Q: The target is an outer membrane beta-barrel protein from Flavobacteriaceae: MTSKLKLLTTLMILFSIADTYCQNFEFGVSGGLLNGSSRVMENNASASYSDTGFYLGLYSKIQLNKKIMIIPEIDYGNLNDSSFGFLSARVGYYLNHSFYLQGGGQMTYLFDVLNDEISKTGLDLSLGIGYDITNKFNIQARYALELTNRIKEPTTDVKGKFNWLHIGLGYTF

The starting binder is a nanobody, numbered sequentially like the target: QVQLVESGGGLVQAEGSLRLSCLVSGDMENYLFLGWYRQAPGKQREFVARISIAGSTHYADSVRGRFTISKDNSKKTLYLQMGSLQPEDTAVYYCRLFSYRSYWGQGTQVTVSS

In silico complex, binder last:
Amino acid sequence: MTSKLKLLTTLMILFSIADTYCQNFEFGVSGGLLNGSSRVMENNASASYSDTGFYLGLYSKIQLNKKIMIIPEIDYGNLNDSSFGFLSARVGYYLNHSFYLQGGGQMTYLFDVLNDEISKTGLDLSLGIGYDITNKFNIQARYALELTNRIKEPTTDVKGKFNWLHIGLGYTF
Amino acid sequence: QVQLVESGGGLVQAEGSLRLSCLVSGDMENYLFLGWYRQAPGKQREFVARISIAGSTHYADSVRGRFTISKDNSKKTLYLQMGSLQPEDTAVYYCRLFSYRSYWGQGTQVTVSS
């Protein structure tokens, strides 16, 4: 098998996969309220702080069957003058024609933090619900619990974590 | 929102001491840490010391044993006691409060003459 024939075969397979994705999934935009909270824990002491702003996002819906969908999403969020990035992949499970549960993973990024003692990247577990108002409009709420520790320095038993609440509307094209 | 105002900088002879203060105005109660950083001319800002809500401290290797960070919650003030100062400690010193974002003070100049 020549290198040119292998390359041509590979390109044809990749084209077929891409064509399948275009036929089987939908795109949408989202936006709404973003609540971000920081939580600090050290031995017997804890403190938390939250603030509310907005998010805007781009998502896809990949319907696997009548009940199960996959929702990859990228979001930009803002709390006062602080900016955040979110990359999530959630599985949606329909309990009826309109109402679904969702759960998945999320990666968060802090744009306004220097790369020092604080980790700019975090990983979250996301859980939530959603409701298809129409075939194109949906409303959803999801809560993300950070699994990672934002404080890099291990010499103290201090844990810093962020939790996120997205409540918003989506429009699927 | 939160404002941080440093004071206590100045000119000091080598082997001398200074105490920096940082007054925190606004909502101070919920933070991941409070800390001190410094920036010498032409250098990047570097970590000096931090203190947690329970009072646990951490120091950069270059200042360990010479500097002491402390706080007084009732006065909303963060302190840095600097001893055995050397010319290489010359920098602008910044205080920082971090919650979901960083809040920085304006900085206070520390100059150590030989």

How does it sit?

A: CDR3 sets Y100 against target Y49, L79 and F162, and F98 against target V113 and I118, while R96 pairs with target D116. CDR1 and CDR2 reach target V40 and E42, and the framework meets target L114 and E117. All structures and outcomes here are computed, not measured.

Q: What about Y100F and S102D in CDR3? Y100 hydrogen-bonds to target D51 and N80, while S102 has no stable partner.

A: Predicted binding is improved, and this variant becomes the reference, which later edits build on and are compared with. F100 lies across target G36, S37, S38 and F84, and D102 hydrogen-bonds to the backbone of target D112 and L114. Losing the hydroxyl may let the ring settle onto the strands, though either edit could be responsible.

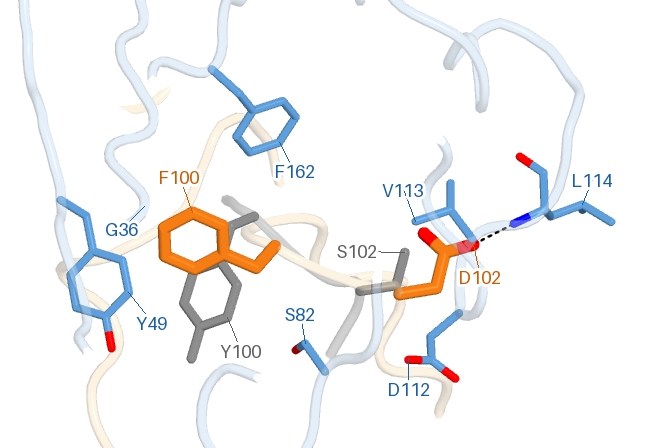
Y100F and S102D near target Y49, D112 and F162, with old side chains gray, new ones orange and target residues blue. Only one of the repeated predictions is pictured each time, with dashes for its possible hydrogen bonds; the text counts only contacts that most of the models share.

Q: And Y31I with F100T? Y31 in CDR1 only grazes target V40, while F100 covers that strand patch.

A: Predicted affinity falls, so the reference stands. I31 stays peripheral, and T100 keeps only target Y49 and F162. Threonine is probably too small to replace the ring.

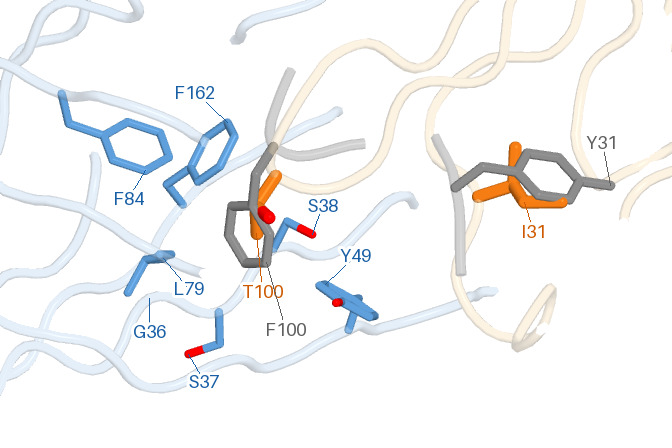
Y31I and F100T, with target Y49, F84 and F162.

Q: What if F100T comes with R96H, at the salt bridge to target D116?

A: This variant is inferior by the score. H96 loses the bridge and a backbone bond to target L114. T100 hydrogen-bonds to target S82 but covers less than the ring, so both edits may cost something.

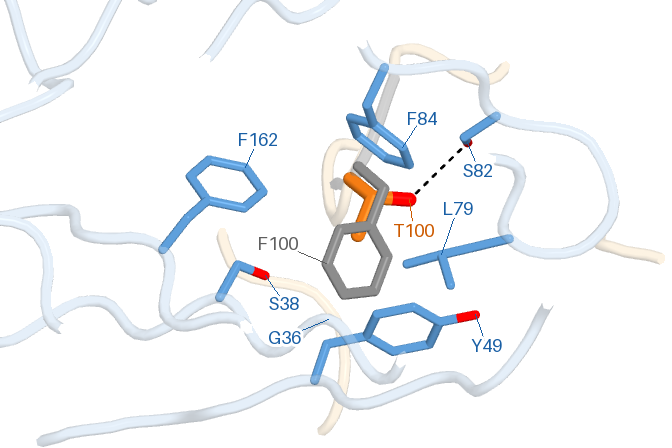
F100T beside target Y49, S82 and F84.

Q: How about L34M in CDR1 and A54L in CDR2? L34 has no lasting contact, and A54 touches target E42.

A: Predicted binding is stronger, and both edits carry forward. L54 reaches target V40, A45, S46 and A47 as well as E42. Its added nonpolar contact is the likelier cause, although M34, still off the interface, could act indirectly.

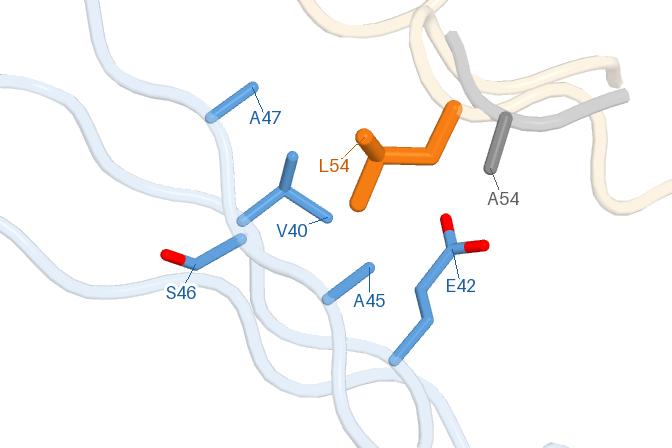
A54L with target V40, E42, A45 and A47.

Q: What do N30R and S99Q do? N30 in CDR1 rests on target Y49, and S99 in CDR3 has a backbone hydrogen bond with target S38.

A: Predicted affinity rises, making this the reference. R30 adds a hydrogen bond to target Y49, and Q99 leans on the same tyrosine. The longer side chains plausibly enclose it better.

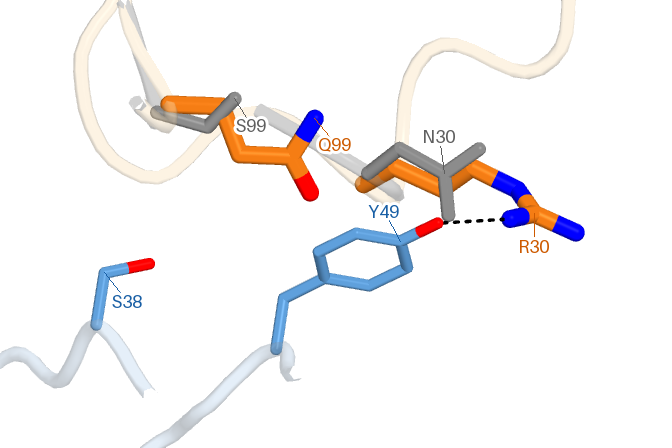
N30R and S99Q beside target S38 and Y49.

Q: And R30S with F100E, replacing two residues that touch target Y49?

A: Predicted binding is greatly reduced. The binder cannot be placed reliably, so there are no contacts to interpret. Burying a charge in the ring's largely nonpolar site is one possible cause.

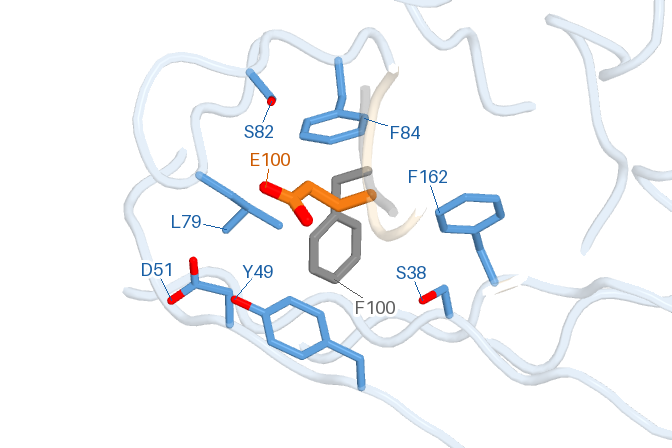
F100E with target Y49, D51 and F84.

Q: What about F98Y and R101T in CDR3? F98 touches target V113, I118 and F162, and R101 forms a salt bridge with target D112.

A: The variant is expected to be a weaker binder. Y98 hydrogen-bonds to target E117 but leaves V113 and F162, while T101 trades the bridge for a backbone bond. The new bonds apparently fail to repay those losses.

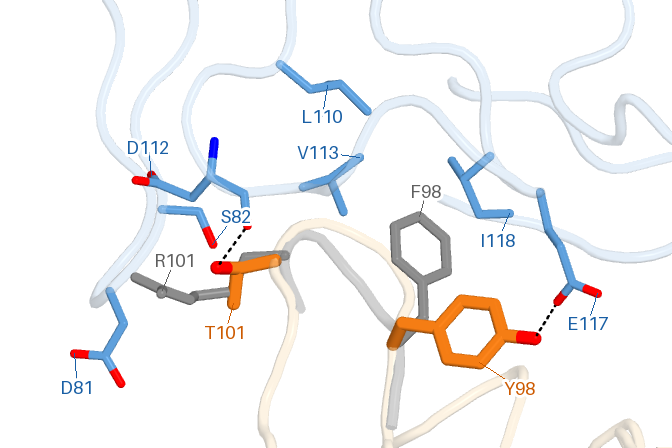
F98Y and R101T among target D112, V113, E117 and I118.

Q: Suppose R101T comes with D102K, where D102 holds the backbone of target D112 and L114?

A: Predicted affinity falls sharply. K102 touches target D81 and D112, but those backbone bonds are gone, as is the R101 salt bridge. CDR3 probably loses its grip on this loop.

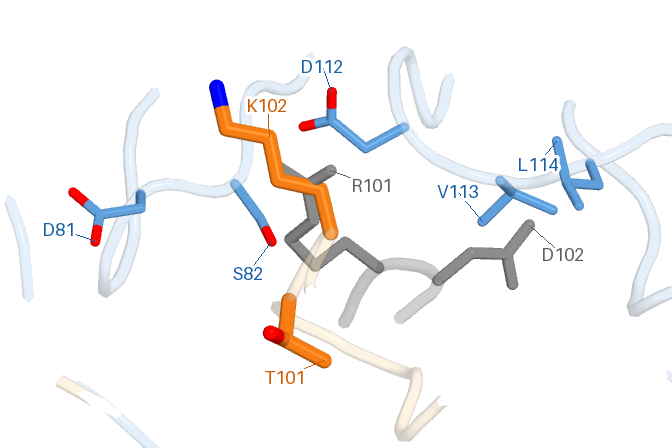
R101T and D102K near target D81, D112 and L114.

Q: How do S56L and H58V fare in CDR2? S56 hydrogen-bonds to target E42, and H58 brushes target E153 and T155.

A: Predicted binding is much weaker. L56 touches target E42 and V158 without the hydrogen bond, and V58 finds no partner. Contacts with target V113 and L114 are lost elsewhere too. This acidic edge may suit polar residues better.

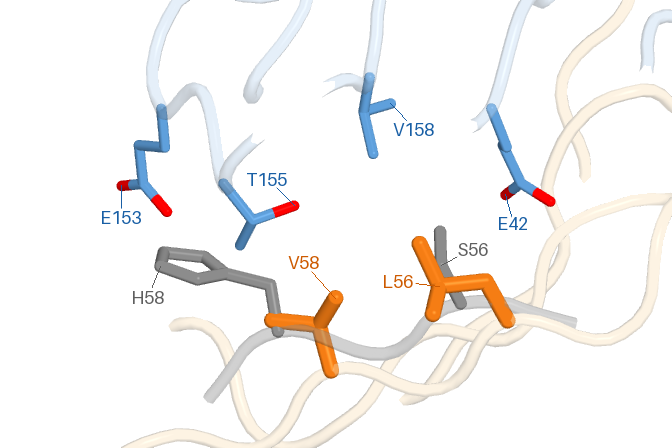
S56L and H58V with target E42, E153 and V158.

Q: And S56D with F100N, changing that partner of target E42 and the ring on the strands?

A: Predicted binding is reduced. D56 puts a negative charge beside target E42, which likely repels it. N100 hydrogen-bonds to target S38 and touches F84 but gives up most of the patch.

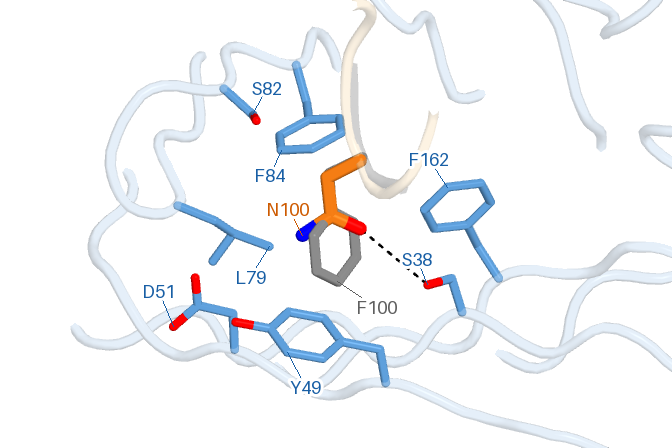
F100N beside target S38, F84 and F162.

Q: What about L32I in CDR1 and S52T in CDR2? L32 lies along target S38, R39 and V40, and S52 hydrogen-bonds to target E42.

A: This variant is superior by the score and becomes the reference. I32 keeps only target V40, and T52 loses the hydrogen bond. Elsewhere I53 gains target V40 and F98 gains target L110, but the contacts do not clearly explain the result.

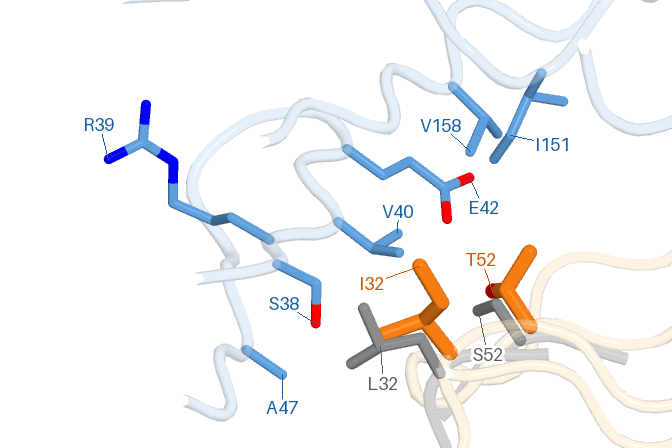
L32I and S52T near target S38, V40 and E42.

Q: And F33L with F98I? F33 in CDR1 touches target E117 and I118, and F98 sits among target L110, V113, I118 and F162.

A: Predicted binding is essentially unchanged, so the reference stays. L33 keeps the same partners, while I98 retains only target I118. A new salt bridge from binder R50 to target E117 may compensate.

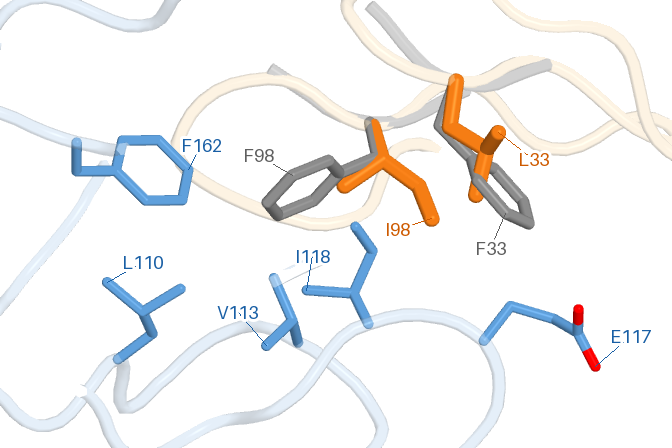
F33L and F98I with target E117, I118 and F162.

Q: What happens with T57I and F100K? T57 in CDR2 skims target T156, and F100 spans the strand patch.

A: The result is far inferior by the score. I57 makes no stable contact. K100 keeps much of the patch and even forms a salt bridge with target D51, so the contacts alone do not explain it. Stripping water from the lysine may cost more than its bonds return.

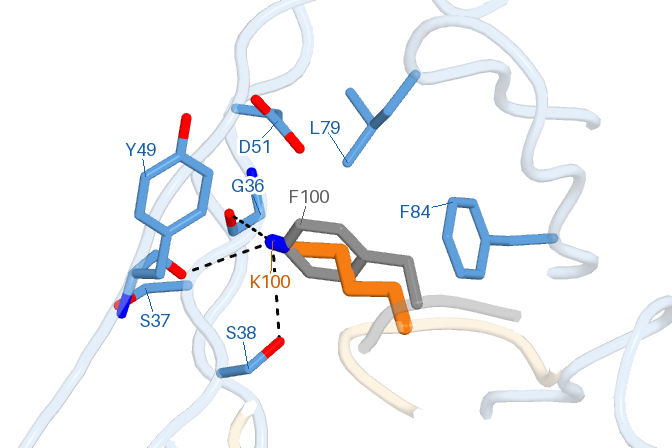
F100K among target S38, D51 and F84.

Q: How about the reversion I32L with S56L? I32 touches target V40, and S56 now only grazes target E42, T156 and V158.

A: Predicted binding is weaker. L32 regains target S38 and R39, and L56 rests on target E42, while binder Y37 loses target D116. Leucine beside an acid may be unfavorable, but neither edit is isolated.

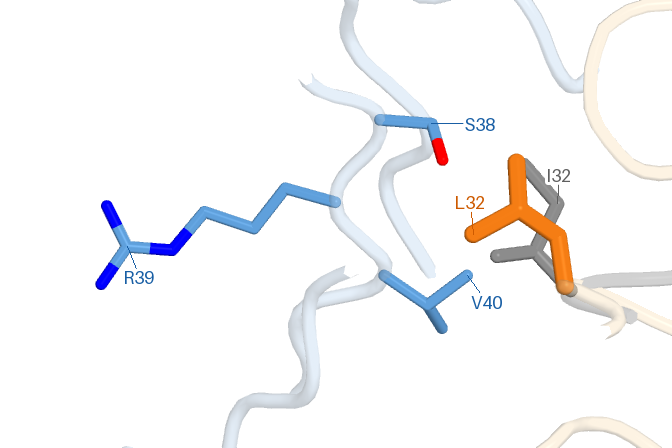
I32L beside target S38, R39 and V40.

Q: And F33Y with F100D, changing the rings on target I118 and on the strand patch?

A: Predicted affinity falls steeply. The binder shifts, with D100 making backbone bonds to target L114 and N115, and Y33 just reaching target E153. The patch probably cannot accommodate a short, charged side chain.

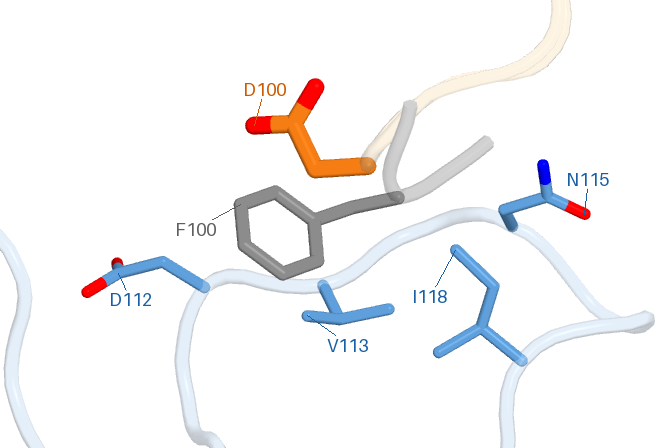
F100D, with the old binder laid onto the new pose, near target D112, V113 and N115.

Q: What about L54D and Q99Y? L54 covers target V40, M41 and A45 through A47, while Q99 hydrogen-bonds to target S38 and touches Y49.

A: A weaker binder is expected. D54 sits by target E42 and V158 instead, and Y99 hydrogen-bonds to target D51 while F100 loses target Y49. Giving up leucine's nonpolar contact is a plausible cause.

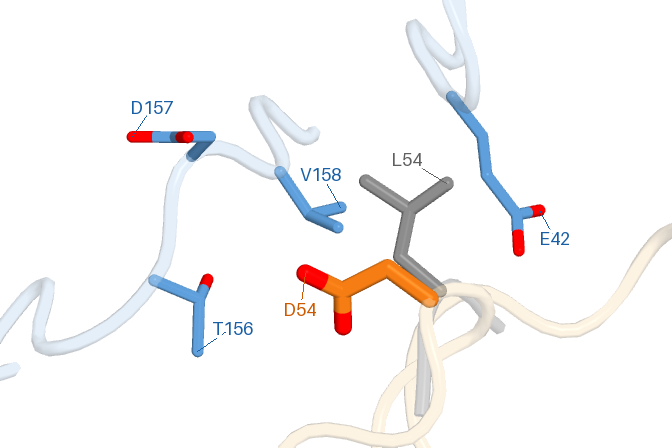
L54D, with the old binder laid onto the new pose, near target E42 and V158.

Q: Which design is best overall?

A: The one carrying N30R, L32I, L34M, S52T, A54L, S99Q, Y100F and S102D. Its interface is confidently modelled, and its predicted binding is far stronger than the starting design's: QVQLVESGGGLVQAEGSLRLSCLVSGDMERYIFMGWYRQAPGKQREFVARITILGSTHYADSVRGRFTISKDNSKKTLYLQMGSLQPEDTAVYYCRLFQFRDYWGQGTQVTVSS

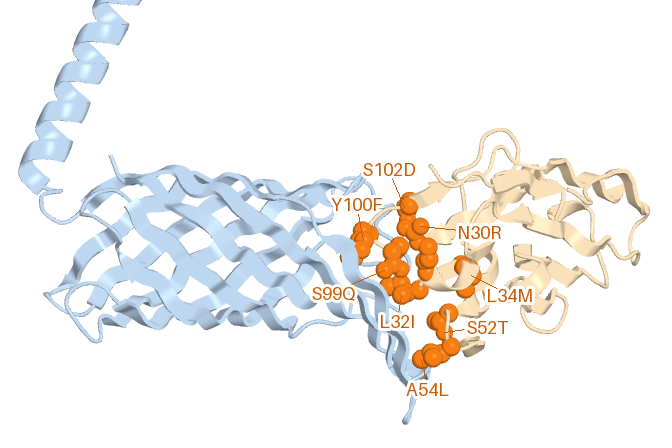
The final complex, with the target pale blue, the binder pale orange and changed side chains as orange spheres.

Q: What does this target want from a binder?

A: The predictions favor phenylalanine at binder position 100, on the strands around target F84 and F162, and leucine at 54, against target V40 and A47. They favor long polar side chains at 30 and 99 around target Y49, with R96, R101 and D102 holding the target loop from D112 to D116. Binder positions 33 and 98 suit nonpolar residues, though not necessarily rings.

They disfavor small polar or charged residues at 100, acids at 54 or 56 near target E42, nonpolar replacements at 56 and 58, and loss of the CDR3 salt bridges. Because the edits come in pairs, each single-position preference remains an inference.